# Substitutions in a nanobody directed at FAM136A

The helical site considered here, on protein FAM136A from Delphacidae, mixes nonpolar leucine, valine and phenylalanine side chains with polar and charged ones. A binder must cover the nonpolar surface while compensating any polar groups that it removes from water.

Target sequence: MVEEQKRRLENEFHRLLDDLDKSHLRKLQYDMHMCAAQCCQTKDGTMEQVHQCMKNCNIPVDNAQTVVQNEVSSIQTRLERCIMQCNDDVRDDMSPNPTSAEMTKYNQKFESCASKCFDNVLLNIPKLANKITQKLKDAY

Starting binder, a 116-residue nanobody (VHH): QVQLVESGGGLVRTGGSLRLSCAASGSTSGTRVTKWYRQAPGLQREWIATINIFGKVEYASSVEGRFTGSRENEETVYLYLNNLEPEDTAVYYCEVSVLLSGSTYWGQGTQVTVSS

A model of the two together, with the target as the first chain:
């Protein structure tokens, strides 16, 4: 139950990153390399000036990657807090010396609660994708 | 289940260099972030570097300019330790977090000892 939802979330997130690469990040990579190639075509300027020119070409890619990283970190933190709340809620209901049967109930209640945490994040993957895409468009 | 093995530690002179590696075995279907920590005797564990999902590395100020992290592939990350000082003596640990899974893994650590 929880392990299957974890796997689904991992797969959906990987697909989201691949889609963002195809739609936005790959083009930025292309632009970065073209920019760097132009830096190297100059016959004037010092070696240091060419290196700085090439370094500046990275800025749009770096900014885009930072946007993605920040949004992913935010939802990761939310997931972690949800799972922690599940553990705290079940532990608050349990005696300090649980029997074997009580431990089974604790585990089942936790798994049900944690499964909802993953389901909620899965439902929000399209919103995450749209939010990242909009932020990437606004940065141009 | 993911297992992490750090390696590459050892004894070196001040000013020497080492390459640490963090190798993961098992399934690697998830997107991951790798962090390096170190713990000197009697001190709290110190964060030293993070390699993000795009392979970009952030460093603690204490090691920036001397240490370089890189991702070799999906399973292996390196940390190059240069211009080592006795203060760098510690057990070095890698931590791998698989994003959006809640799963975090630690290695057992590799000892780095820098002599005068």
């Amino acid at each position: 139950m929880v392990e299957e939802q974890k796997r689904r979330l991992e797969n959906e997130f990987h697909r989201l990153l691949d889609d963002l690469d195809k739609s936005h990040l790959r083009k930025l990579q292309y632009d970065m390399h073209m920019c760097a190639a132009q830096c190297c075509q100059t016959k004037d300027g010092t070696m240091e000036q060419v290196h700085q020119c090439m370094k500046n070409c990275n800025i749009p890619v770096d900014n885009a990657q930072t946007v993605v990283q920040n949004e992913v970190s935010s939802i990761q933190t939310r997931l972690e807090r949800c799972i922690m709340q599940c553990n705290d809620d079940v532990r608050d209901d349990m005696s300090p010396n649980p029997t074997s049967a009580e431990m089974t109930k604790y585990n089942q209640k936790f798994e049900s609660c944690a499964s909802k945490c993953f389901d909620n994040v899965l439902l929000n993957i399209p919103k995450l994708a749209n939010k990242i895409t909009q932020k990437l468009k606004d940065a141009y | 289940q993911v297992q992490l093995v750090e390696s590459g530690g050892g004894l070196v002179r001040t000013g020497g260099s080492l390459r640490l590696s963090c190798a993961a075995s098992g399934s690697t279907s998830g997107t991951r972030v790798t962090k390096w920590y170190r713990q000197a005797p009697g001190l709290q564990r110190e964060w030293i570097a993070t390699i993000n999902i795009f392979g970009k590395v952030e460093y603690a100020s204490s090691v920036e300019g001397r240490f370089t992290g890189s991702r070799e592939n999906e399973e292996t990350v390196y940390l190059y330790l240069n211009n080592l000082e006795p203060e760098d003596t510690a057990v070095y640990y890698c931590e791998v977090s698989v994003l959006l899974s809640g799963s975090t893994y630690w290695g057992q650590g590799t000892q780095v000892t820098v002599s005068s």

All structures and outcomes below are model-based predictions, and none has been tested experimentally. Residues are numbered sequentially along each chain, not by an antibody scheme. Each design is made from, and compared with, the best one so far, called the parent sequence.

Design 1. T31I and I53Y alter the binder's CDR1 and CDR2 loops, where Thr31 rests against target Phe13 and Leu17, and Ile53 against the same leucine. Within the binder, these changes decrease its predicted affinity for the target. No reliable binding geometry emerges. The larger side chains may crowd this patch, but their effects cannot be separated.

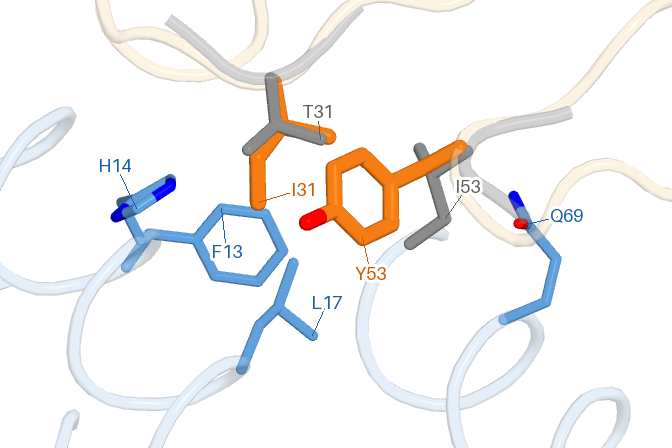
T31I and I53Y are laid onto the parent's pose, with old side chains in gray, new ones in orange, and target Phe13, His14, Leu17 and Gln69 in blue. These views use one predicted model apiece and draw its polar contacts as dashes; the text goes by what most predictions agree on, which may be fewer bonds.

Design 2. G30S and V33E replace CDR1 Gly30, which grazes target Glu10, and Val33, which has no persistent contact. As a result, predicted affinity increases, and this design becomes the parent sequence. Ser30 lightly touches target His14 and Glu33 target Gln69, while binder Thr31 leaves target Leu17. Polar side chains may suit these polar neighbours, although such marginal contacts hardly explain the gain.

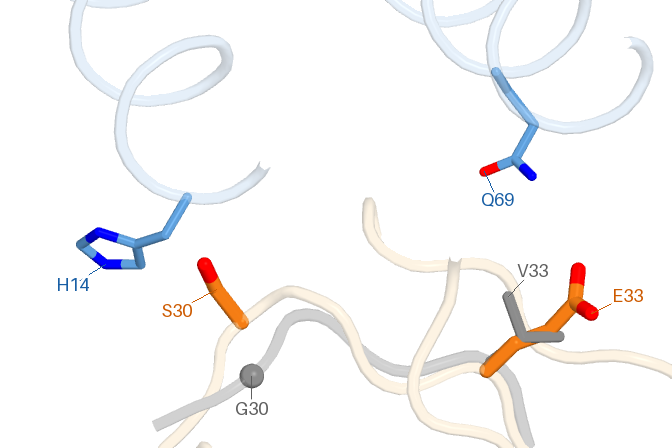
G30S and V33E are shown with target His14 and Gln69, the old binder laid onto the new pose.

Design 3. R32F puts an aromatic ring in place of CDR1 Arg32, which makes no lasting target contact. With R32F, the binder is expected to bind less tightly. Phe32 finds no partner either, and the binder shifts, separating its Thr31, Ile53 and Val98 from target Phe13, Leu17 and Glu10, respectively. This uncompensated loss of packing probably accounts for the decline.

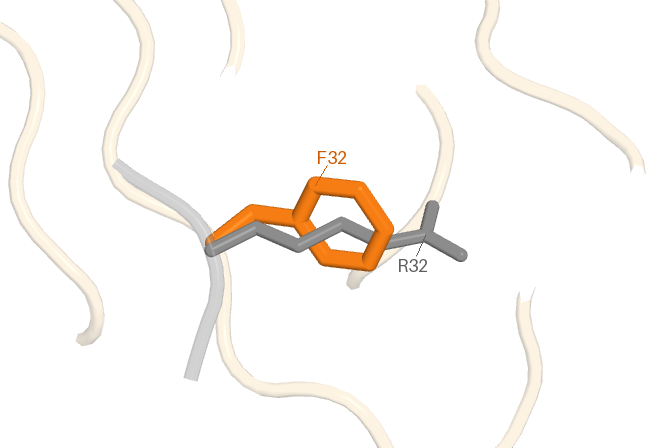
R32F is shown with the old binder laid onto the new pose and no target residue close enough to draw.

Design 4. L100V and S101V alter CDR3. Leu100 lies against target Leu9, Phe13, Val72, Ile75 and Gln76, with a backbone hydrogen bond to the last, and Ser101 meets target Glu10. The binder bearing both valines is predicted to engage the target far less tightly than the parent sequence does. Its placement is uncertain; two adjacent β-branched residues may distort the loop backbone.

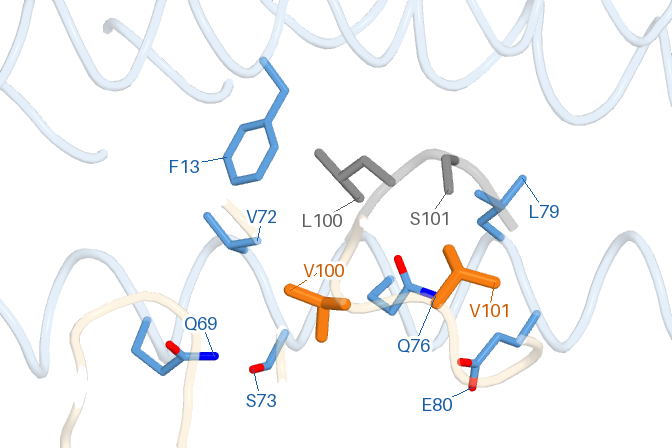
L100V and S101V are laid onto the parent's pose near target Phe13, Val72, Gln76 and Leu79.

Design 5. S97R introduces a long, cationic side chain at CDR3 Ser97, which has no stable partner on the target. This change greatly decreases the binder's computed affinity. No dependable complex is obtained, possibly because the loop as it stands cannot accommodate arginine.

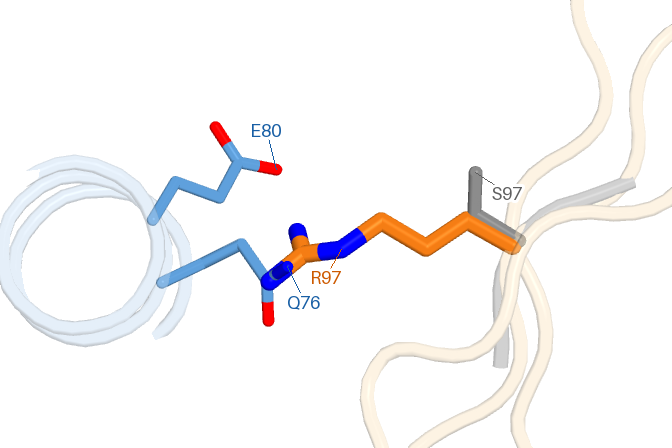
S97R is laid onto the parent's pose beside target Gln76 and Glu80.

Design 6. L99A and S103Q replace CDR3 Leu99, which contacts target Val72, and Ser103, which brushes target Lys6. As a result of the pair, predicted affinity falls sharply. The new contacts cannot be assigned. Shortening the leucine plausibly sacrifices nonpolar packing, though the glutamine may also contribute.

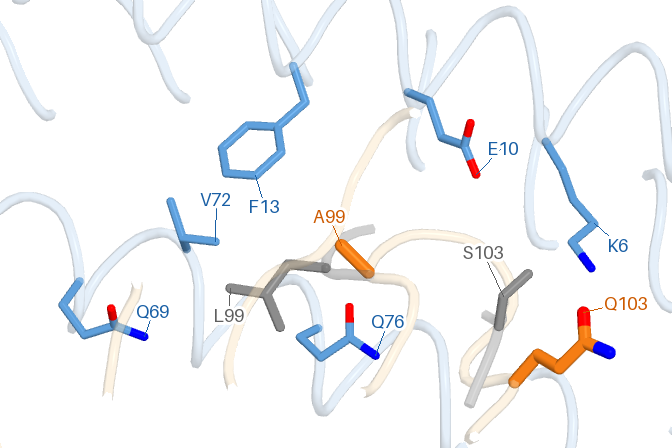
L99A and S103Q are laid onto the parent's pose near target Lys6, Glu10, Phe13 and Val72.

Design 7. K56L and S103L place leucines at CDR2 Lys56, in marginal contact with target Asp62 and Thr66, and at CDR3 Ser103, which just reaches target Lys6. With these substitutions, the binder is expected to bind much less tightly. It has no well-defined position on the target. Nonpolar side chains are probably poor partners for these charged neighbours.

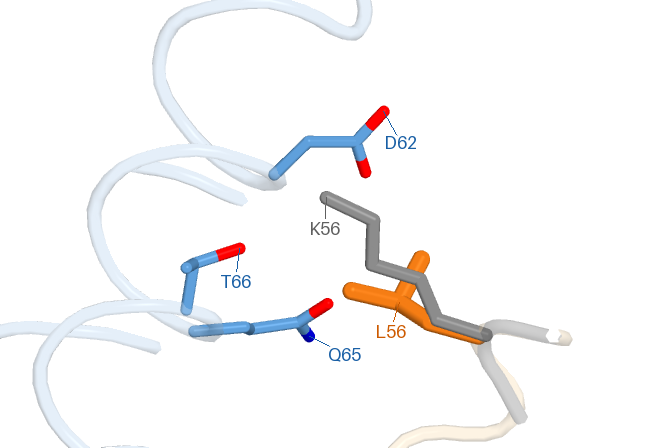
K56L is shown with target Asp62, Gln65 and Thr66.

Design 8. V98E and L100H replace CDR3 Val98, which lies against target Glu10, and Leu100, which occupies the largely nonpolar patch around target Phe13. The binder bearing them is modelled as engaging the target far less tightly than the parent sequence does. No trustworthy geometry results. Repulsion between the glutamates and burial of a polar imidazole are both possible causes.

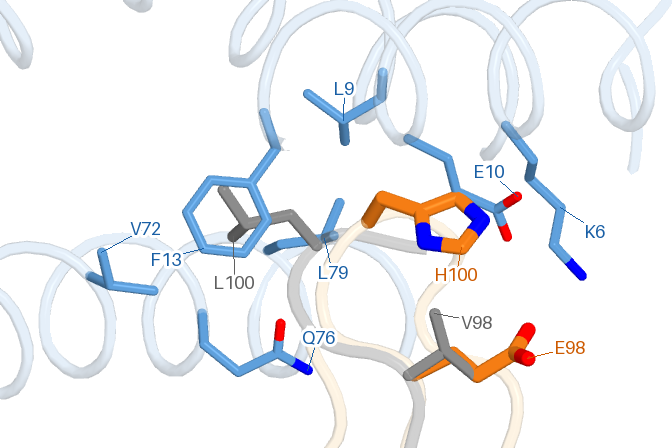
V98E and L100H are laid onto the parent's pose near target Leu9, Glu10, Phe13 and Gln76.

Design 9. T31Y enlarges CDR1 Thr31, which contacts target Phe13, and N52S shortens CDR2 Asn52, which contacts target Gln69. Together, the changes decrease the binder's predicted affinity. The bound arrangement is unresolved, so crowding by tyrosine cannot be distinguished from loss of the asparagine contact.

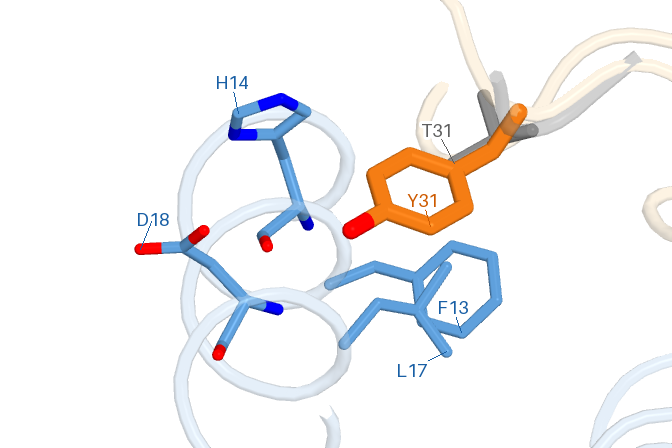
T31Y is laid onto the parent's pose beside target Phe13, His14, Leu17 and Asp18.

Design 10. S101K adds a positive charge at CDR3 Ser101, which sits against target Glu10. As a result of S101K, computed affinity decreases, leaving design 2 as the parent sequence. The binder cannot be placed with confidence. Lysine could in principle pair with the glutamate, but its length or the nearby target Lys6 may work against it.

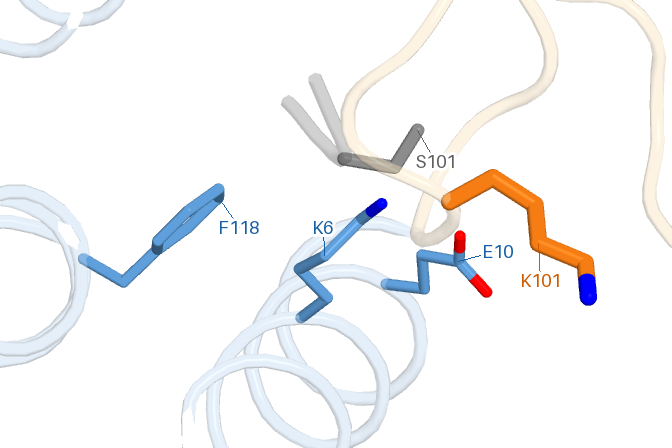
S101K is laid onto the parent's pose beside target Lys6, Glu10 and Phe118.

Design 11. S97R and L100G lengthen CDR3 Ser97, which lacks a lasting contact, and remove the Leu100 side chain from target Leu9, Phe13, Val72, Ile75 and Gln76. With both, the binder is expected to bind more tightly, and it becomes the parent sequence. Arg97 forms a salt bridge with target Glu80, and Gly100 keeps the backbone hydrogen bond to target Gln76. Binder Thr31 trades target Phe13 for Leu17 and a hydrogen bond to His14, while binder Ile53 replaces Asn52 against target Gln69. Only L100G distinguishes this design from design 5, which suggests that glycine supplies the room or flexibility that arginine needs. Its effect without arginine is unknown.

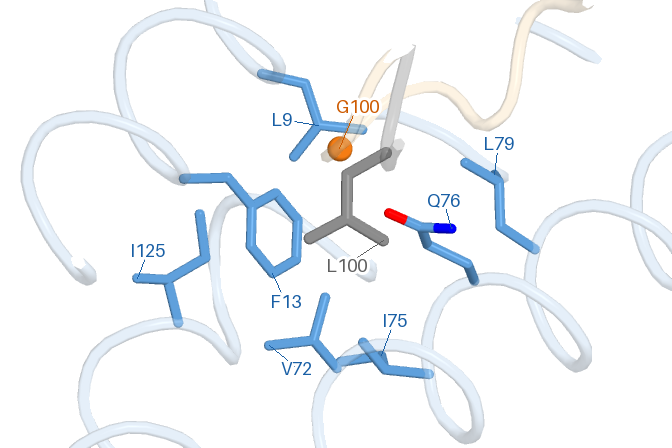
L100G is shown with target Leu9, Phe13, Val72, Ile75 and Gln76.

Design 12. I53Y replaces CDR2 Ile53, which touches target Leu17 and Gln69. The binder bearing I53Y is predicted to engage the target about as tightly as the parent sequence does, and the substitution is not retained. Tyr53 keeps both partners, and binder Asn52 gains a hydrogen bond to target Gln69. The ring apparently does much the same job as isoleucine. This hints that T31I was the liability in design 1, although the backgrounds differ.

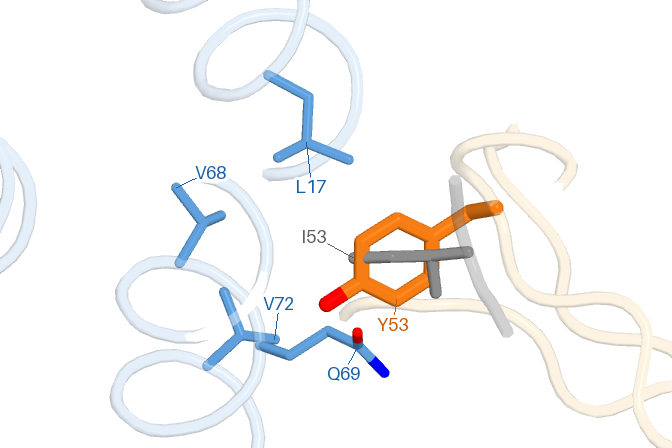
I53Y is shown with target Leu17, Val68, Gln69 and Val72.

Design 13. R32F replaces CDR1 Arg32, which still makes no lasting target contact. Within this binder, the change greatly increases predicted affinity and is carried forward. Phe32 lies against target Gln69, Val72 and Ser73, and binder Thr28 gains contacts with target Lys6, Arg7 and Glu10. In exchange, binder Thr31 releases target His14 and Leu17, and binder Ile53 loses its packing against target Gln69. The contrast with design 3 suggests that the two intervening CDR3 substitutions position the binder so that the ring can reach the helix.

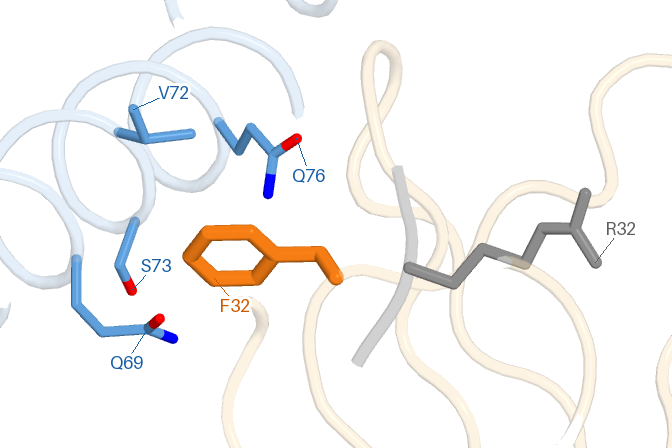
R32F is shown with target Gln69, Val72, Ser73 and Gln76.

Design 14. S27G and F32W alter CDR1 Ser27, which grazes target Glu3, and Phe32, which covers target Gln69, Val72 and Ser73. As a result, predicted affinity decreases. Gly27 has no stable contact, whereas Trp32 additionally reaches target Leu17 and Gln76 and hydrogen-bonds to Ser73. New hydrogen bonds join binder Glu74 to target His14, and the binder's Val98 and Leu99 backbones to target Gln76. However, binder Ser30 loses its hydrogen bond to target His14, and target Gln69 loses both packing by binder Asn52 and a backbone bond from binder Ile53. The larger ring may displace its neighbours, or glycine may loosen the loop.

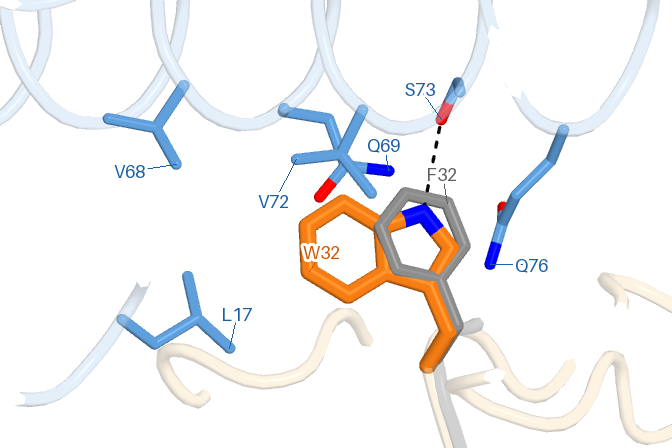
F32W is shown with target Leu17, Gln69, Val72, Ser73 and Gln76.

Design 15. S30V removes the hydroxyl of CDR1 Ser30, which hydrogen-bonds to target Glu10 and His14 while its backbone also bonds to that glutamate. With S30V, the binder is expected to bind less tightly. Val30 merely rests against target His14. Binder Thr28 leaves target Lys6 and Glu10, and the salt bridge from binder Lys56 to target Asp62 is lost. New contacts with target Val72 and Gln76 apparently cannot make up for the disrupted polar network.

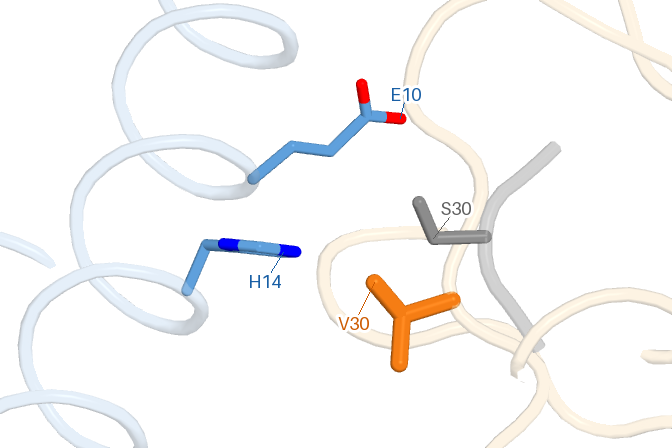
S30V is shown with target Glu10 and His14.

The best sequence overall is design 13, carrying G30S, R32F, V33E, S97R and L100G. Its interface is modelled with confidence, and its predicted binding is far stronger than that of the starting nanobody.

Final sequence: QVQLVESGGGLVRTGGSLRLSCAASGSTSSTFETKWYRQAPGLQREWIATINIFGKVEYASSVEGRFTGSRENEETVYLYLNNLEPEDTAVYYCEVRVLGSGSTYWGQGTQVTVSS

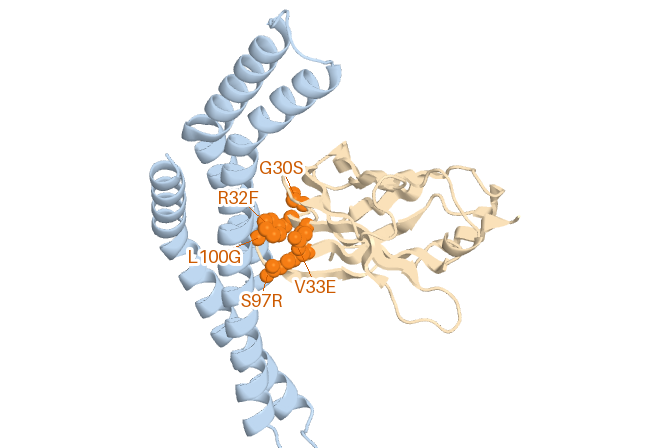
The final complex is shown with the target in pale blue, the binder in pale orange, and side chains that differ from the start as orange spheres.

For this target, the predictions favor an interface shared by all three binder loops. In CDR1, they favor a small hydrogen-bonding side chain, Ser30, facing target Glu10 and His14, supported by binder Thr28 and the Ser29 backbone, and a phenyl ring at position 32 against target Gln69, Val72 and Ser73. In CDR2, aromatic Phe54, never varied here, covers target Leu25, Gln65 and Val68. Binder Asn52 and the Ile53 backbone engage target Gln69, and cationic Lys56 pairs with target Asp62. In CDR3, nonpolar Leu99 covers target Phe13, His14 and Leu17, and small Ser101 meets target Phe118. Binder Arg97, which in the final complex hydrogen-bonds to target Ser73 and Thr77, is favored together with Gly100, whose backbone bonds to target Gln76; Phe32 helps only once that pair is present.

The predictions disfavor valine at binder position 30, lysine at 101, and arginine at 97 while Leu100 remains. Less certainly, because the evidence comes from paired substitutions, they also disfavor bulky residues at 31, tryptophan at 32, leucine at 56, glutamate at 98, alanine at 99, valine or histidine at 100, and larger side chains at 103.